Q: The target is a PD(D/E)XK endonuclease domain-containing protein from an Elusimicrobiota bacterium: MSNQKNGARFEMTLKKILNDNGLFTLNLGYNETADLVVVDGKARLIECKVSHKPIWYRKNIKQYERLMQFVKRGKSVYIAIQFVIGHKATVKFYYLKNAPYPYKIDNGYTLEDFINHCKESDLK

The starting design is an 85-residue minibinder: SLEEIEAAAYRQVPDVFKQISENSKLSPEEIKKKKLKALEQIAGGAVLSYQEESSESESSESDELELIALIRKLVEWGKELIKNN

Backbone model:
């Protein structure tokens, strides 16, 4: 299975999970900025990645620079990484503004933490 | 402006839906699926345009809540258009 196919599957699965948990989430379609936006209380951009190692290093600097422009404007931007190690898949989130880099499986927020964070923010 | 973004989105949806419906190679189910995908992409694009035009210091929480309500309405309206056609 190609890396492009794995990435598209993760993106669609994540969108479904977020919507099923009450976080209105839209696929942004083909563009060079981000994959998803959560539109529930405030807008949150999500870029989806897949890694076959317990660590992720950015390779697409143009995309990073575009996402950082949103961060500099005060917008909420996350990197969601599905770590596929052996037969186990683990999803982690990194707040682009301040998450320690490089992104490691051990230092990311869980999907549940991300969902709870979004819901707590929206209640304020 | 949010008003301009809204007007563009409401104009864009019927135009794109017409283009999809005029493709004689598509089955009714393929047309419905493509319209739903296009609707989502138009709504997402509107959000992205707002995010590109505003900054945290220049936008209020009420403006962002207004955007979110607009997007929900747009998507609901577009889904009704698909259902009624």
């Amino acid at each position: 299975m190609s890396n492009q196919k794995n990435g598209a599957r993760f993106e669609m699965t994540l969108k479904k999970i977020l919507n099923d948990n009450g976080l209105f989430t839209l696929n942004l379609g083909y563009n060079e900025t981000a994959d998803l936006v959560v539109v529930d209380g405030k807008a949150r951009l999500i870029e989806c990645k897949v890694s076959h190692k317990p660590i992720w290093y950015r390779k697409n600097i143009k995309q990073y620079e575009r996402l950082m422009q949103f961060v500099k404007r005060g917008k909420s931007v996350y990197i969601a990484i599905q770590f596929v190690i052996g037969h186990k898949a683990t999803v982690k989130f990194y707040y682009l503004k301040n998450a320690p880099y490089p992104y490691k499986i051990d230092n990311g927020y869980t999907l549940e933490d991300f969902i709870n964070h979004c819901k707590e923010s929206d209640l304020k | 402006s949010l008003e301009e973004i809204e007007a563009a989105a409401y104009r864009q949806v019927p135009d794109v839906f017409k283009q999809i419906s005029e493709n004689s190679k598509l089955s009714p189910e393929e047309i419905k699926k493509k319209k739903l995908k296009a609707l989502e992409q138009i709504a997402g694009g509107a959000v992205l345009s707002y995010q590109e035009e505003s900054s945290e210091s220049e936008s209020s929480e009420s403006d962002e809540l207004e955007l979110i309500a607009l997007i929900r309405k747009l998507v609901e309206w577009g889904k009704e258009l698909i259902k009624n056609n």

Where do they meet?

A: The binder's second and third helices and their connecting loop cover target strands bearing Leu26, Val37, Val39 and Leu45, along with neighboring loops and the helix residues Lys15, Phe70 and Arg73. All structures and binding outcomes here are computed, not measured.

Q: Binder Glu40 forms a salt bridge with target Lys15 and a hydrogen bond to Asn27's backbone; binder Val47 touches target Val37. How would you classify binding after Glu40 to Leu with Val47 to Ile?

A: Decreased, by prediction. Ile47 still touches target Val37, but Leu40 can make neither polar link, probably the main cost.

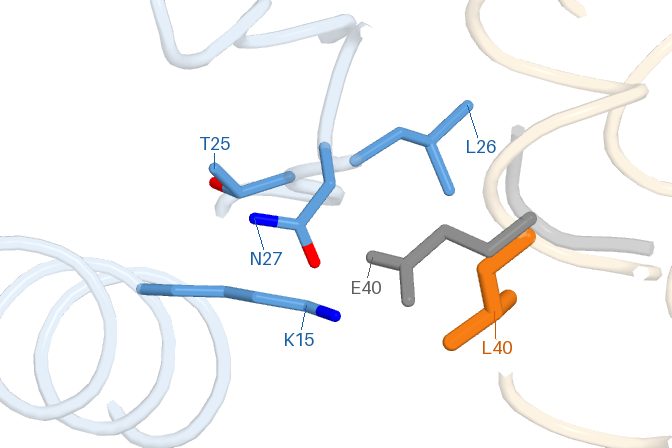
Glu40 to Leu beside target Lys15 and Asn27, with the old side chain gray, the new orange and the target's residues blue. In every panel, a dashed line is a polar contact in that particular model; the text counts only contacts that most of the models share.

Q: Binder Gln51 lies against target Phe70 and Lys75. What's the likely effect of Gln51 to Arg?

A: A large predicted loss, with no reliable bound arrangement. A positive charge may be unwelcome beside target Lys75.

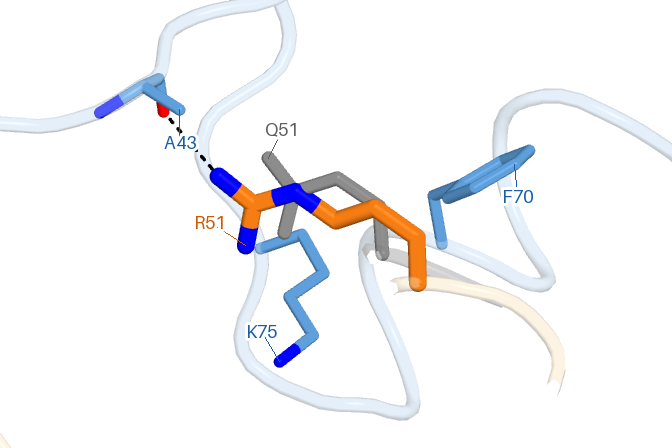
Gln51 to Arg near target Ala43, Phe70 and Lys75.

Q: Binder Gly44 grazes target Leu26 and Leu28. Is the Gly44 to Thr mutant stronger or weaker than the incumbent?

A: Far weaker in the model, which cannot place it with confidence. The helix may sit too close here to fit a branched side chain.

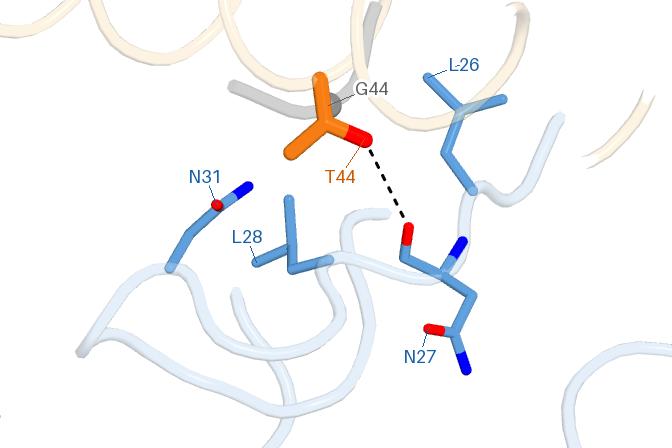
Gly44 to Thr near target Leu26, Asn27 and Leu28.

Q: Binder Ala43 skims target Leu26, and binder Glu52 touches target Phe70. Do Ala43 to Ile and Glu52 to Lys strengthen or weaken the complex?

A: They are predicted to weaken it. Both contacts persist, and Lys52 adds a backbone hydrogen bond to target Arg73. Binder Leu65 leaves target Gly41, but the contacts offer no clear explanation.

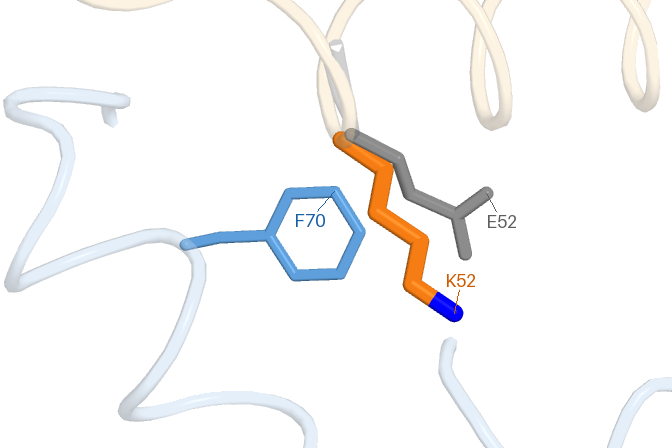
Glu52 to Lys beside target Phe70.

Q: Back at the salt bridge to target Lys15, does Glu40 to Ala sacrifice binding strength?

A: Yes, predicted strength falls. Ala40 hardly reaches the target, and binder Glu64 and Leu65 also lose packing. This lone mutation suggests that glutamate's charge and reach matter.

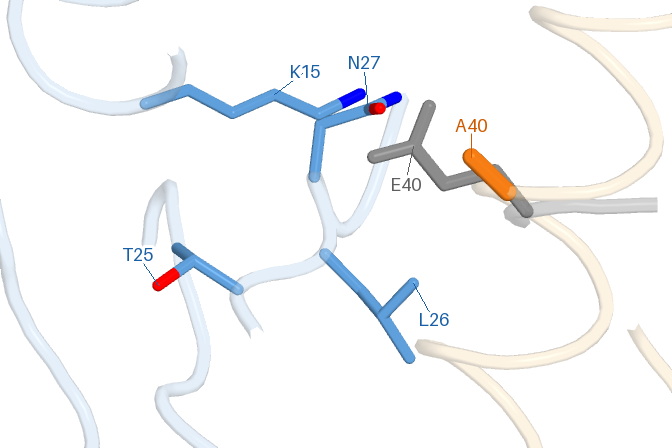
Glu40 to Ala near target Lys15, Leu26 and Asn27.

Q: Ser55, in the binder's loop, rests against target Arg73. Is binding increased, decreased or unchanged by Ser55 to Tyr?

A: Sharply decreased in the prediction, with no dependable complex. The ring may be too bulky for this spot.

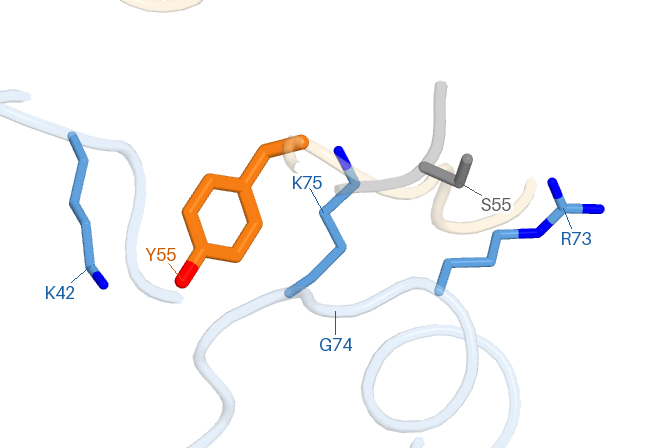
Ser55 to Tyr, overlaid on the incumbent's pose, near target Arg73 and Lys75.

Q: Binder Glu40 pairs with target Lys15, binder Glu56 shares a backbone hydrogen bond with target Arg73, and binder Arg72 meets target Phe24 and Asp40. What should I expect from Glu40 to Tyr, Glu56 to Asn and Arg72 to Gln?

A: A large loss in computed binding, and no trustworthy placement. Removing two salt bridges is a plausible cause, though the mutations cannot be separated.

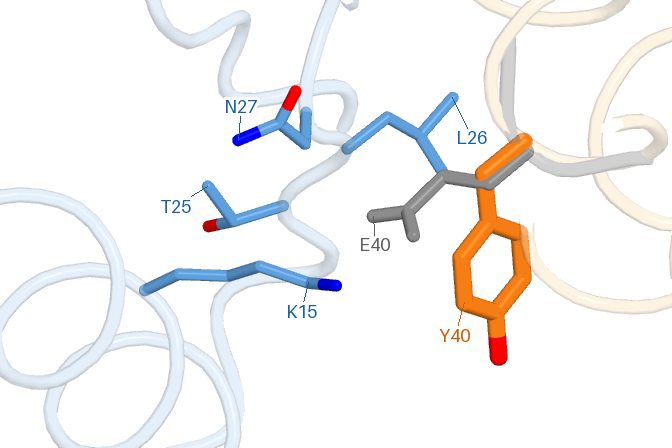
Glu40 to Tyr, overlaid on the incumbent's pose, near target Lys15 and Asn27.

Q: Binder Ala43 brushes target Leu26, while binder Ile68 covers target Val39 through Lys42. Do Ala43 to His and Ile68 to Val make a stronger or weaker binder?

A: A much weaker one is predicted, with its position uncertain. Histidine might crowd the interface, or the shorter valine might leave a gap.

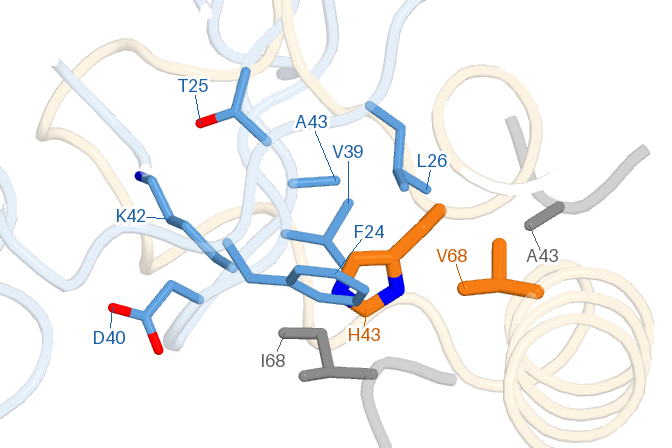
Ile68 to Val and Ala43 to His, overlaid on the incumbent's pose, near target Leu26, Val39 and Lys42.

Q: Returning to the glutamine against target Phe70 and Lys75, does Gln51 to Leu strengthen or weaken the complex?

A: It strengthens the modelled complex, and this mutant becomes the incumbent. Leu51 keeps both contacts and adds target Ala43 and Leu45. A largely nonpolar pocket would explain why leucine fares better than glutamine or arginine.

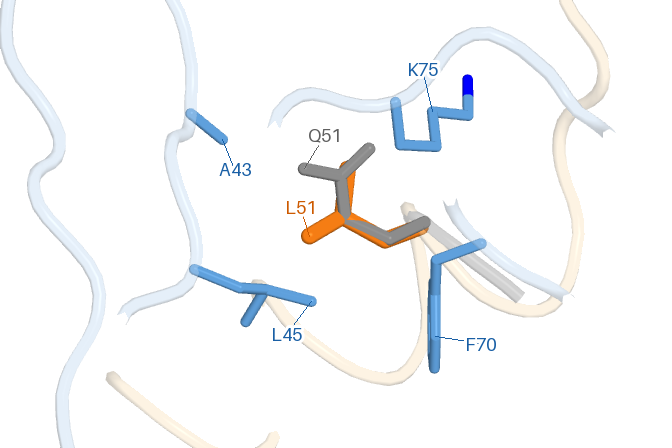
Gln51 to Leu among target Ala43, Leu45, Phe70 and Lys75.

Q: Binder Gly45 grazes target Leu28, binder Leu48 touches target Leu45 and Phe70, and binder Ser54 hydrogen-bonds to target Arg73 and Lys75. Do Gly45 to Asn, Leu48 to Phe and Ser54 to Thr sacrifice strength?

A: No, predicted strength improves, and all three carry forward. Asn45 hydrogen-bonds to target Leu28's backbone, Phe48 additionally reaches target Leu28, Asn31 and Thr33, and Thr54 adds a backbone hydrogen bond to target Lys75. Broader packing and new polar links may both contribute.

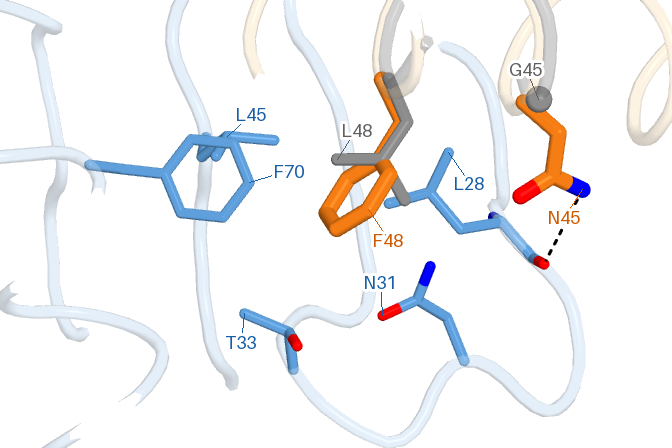
Leu48 to Phe and Gly45 to Asn near target Leu28, Asn31 and Phe70.

Q: Binder Asn45 now bonds to target Leu28, binder Glu52 meets target Phe70 and Arg73, and binder Ser55 skims target Arg73 and Lys75. How would you classify binding after Asn45 to Glu, Glu52 to Ile and Ser55 to Pro?

A: Greatly decreased, by prediction. Ile52 and Pro55 keep similar contacts, but Glu45 has no stable partner and binder Thr54 loses a hydrogen bond to target Lys75. The lost bonds, or proline's rigidity, could be responsible.

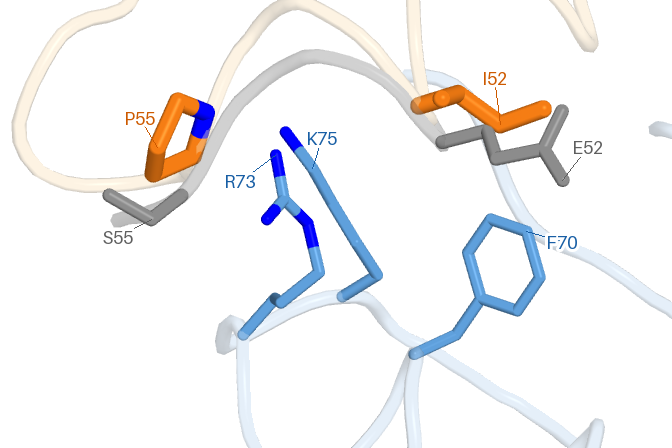
Glu52 to Ile and Ser55 to Pro near target Phe70, Arg73 and Lys75.

Q: Binder Phe48 spans target Leu28, Leu45 and Phe70. Binder Glu52 also touches that ring and, like binder Glu53, makes a backbone hydrogen bond to target Arg73. What's the likely effect of Phe48 to Trp, Glu52 to Leu and Glu53 to Asp?

A: A steep predicted loss. Trp48 trades target Leu45 for Ala34, both backbone bonds vanish, and binder Leu51 leaves target Ala43. The loop gains contacts, but the bigger ring may displace the helix.

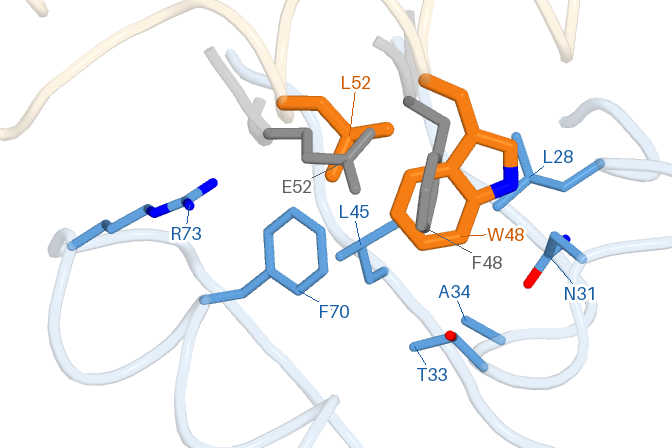
Phe48 to Trp and Glu52 to Leu near target Ala34, Leu45, Phe70 and Arg73.

Q: Binder Leu65 touches target Gly41. Is the Leu65 to Ala mutant stronger or weaker?

A: Neither; predicted binding is about equal, so the incumbent stays. Ala65 loses the contact, which apparently contributes little.

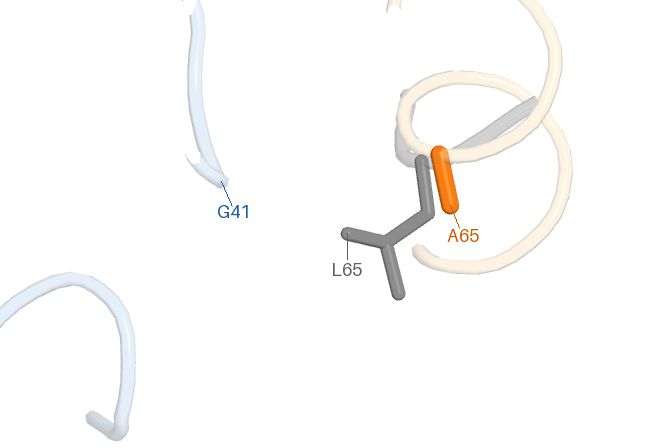
Leu65 to Ala beside target Gly41.

Q: With binder Phe48 on the target's Leu28, Leu45 and Phe70 patch and binder Leu65 on target Gly41, do Phe48 to Met and Leu65 to Val strengthen or weaken the complex?

A: They do neither in the model, and are not kept. Val65 makes no lasting contact. Met48 gives up target Asn31 and Thr33 but still covers the nonpolar patch, which may be what counts.

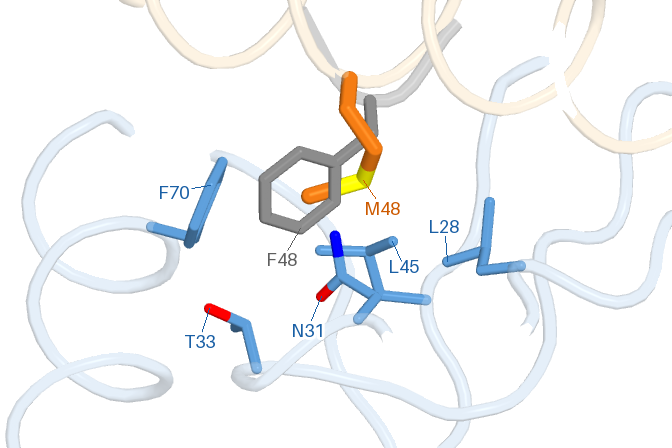
Phe48 to Met near target Leu28, Leu45 and Phe70.

Q: Binder Ser55 lightly touches target Arg73 and Lys75, and binder Leu65 still meets target Gly41. Do Ser55 to Asp and Leu65 to Lys sacrifice strength?

A: No, predicted strength is preserved, and the incumbent stands. Asp55 forms no salt bridge and Lys65 disengages, while binder Asn45 adds contacts with target Leu28 and Asn31. Both mutated positions seem to contribute little directly.

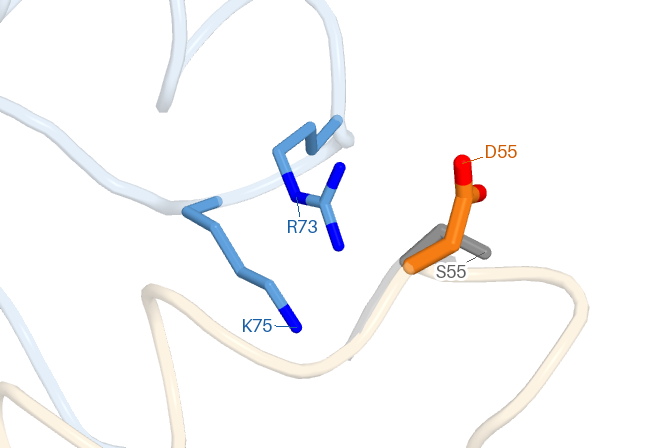
Ser55 to Asp beside target Arg73 and Lys75.

Q: Binder Gln41 rests on target Gly29, and binder Ile71 brushes target Phe24 and Leu26. Is binding increased, decreased or unchanged by Gln41 to Asn with Ile71 to Ala?

A: Increased, by prediction, so both are kept. Asn41 hydrogen-bonds to target Asn27's backbone and lies against Leu28, while Ala71 stays peripheral. Binder Asn45 also gains contacts with target Leu28 and Asn31. The shorter amide may suit this strand edge, though neither mutation appears alone.

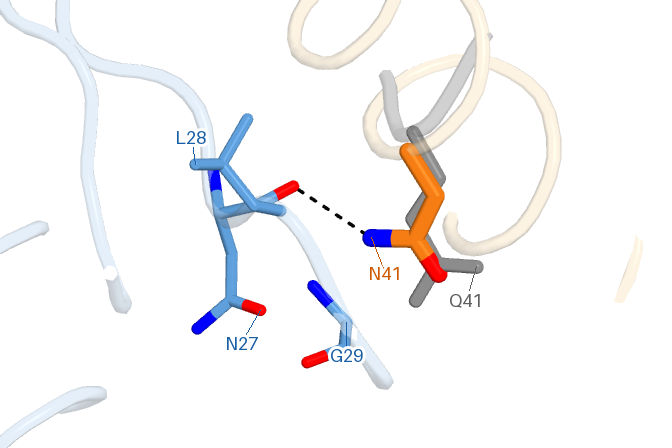
Gln41 to Asn beside target Asn27, Leu28 and Gly29.

Q: Which design is best overall?

A: That mutant, which combines Gln41 to Asn, Gly45 to Asn, Leu48 to Phe, Gln51 to Leu, Ser54 to Thr and Ile71 to Ala. It is predicted to bind far better than the start, through a confidently modelled interface: SLEEIEAAAYRQVPDVFKQISENSKLSPEEIKKKKLKALENIAGNAVFSYLEETSESESSESDELELIALARKLVEWGKELIKNN

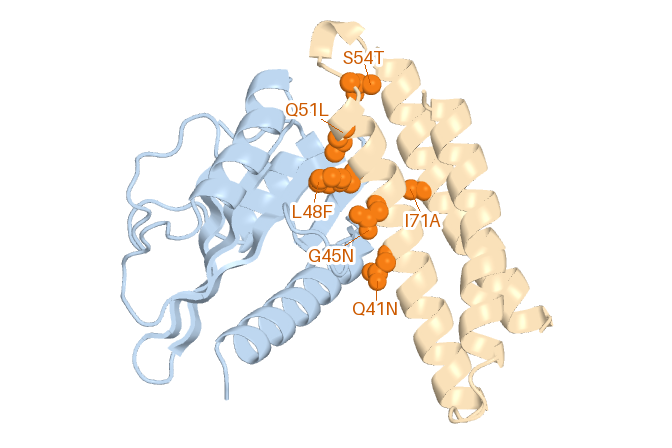
The final complex, with the target pale blue, the binder pale orange and side chains that differ from the start as orange spheres.

Q: What does this target want from a binder?

A: The predictions favor a nonpolar center over target Leu45 and Phe70, with leucine at binder position 51 and phenylalanine or methionine at 48. Around it they favor polar anchors: binder Glu40 for target Lys15, asparagines at binder positions 41 and 45 for the backbone of target Asn27 and Leu28, and a small hydroxyl side chain at binder position 54 for target Lys75. Binder Val47 and Ile68 supply further packing, while position 65 tolerates variety.

On the binder, the predictions disfavor replacing Glu40, or placing threonine at 44, arginine at 51 or tyrosine at 55. Bulk at 43, glutamate at 45, tryptophan at 48, proline at 55 and replacing Glu52 are also suspect, though seen only alongside other mutations.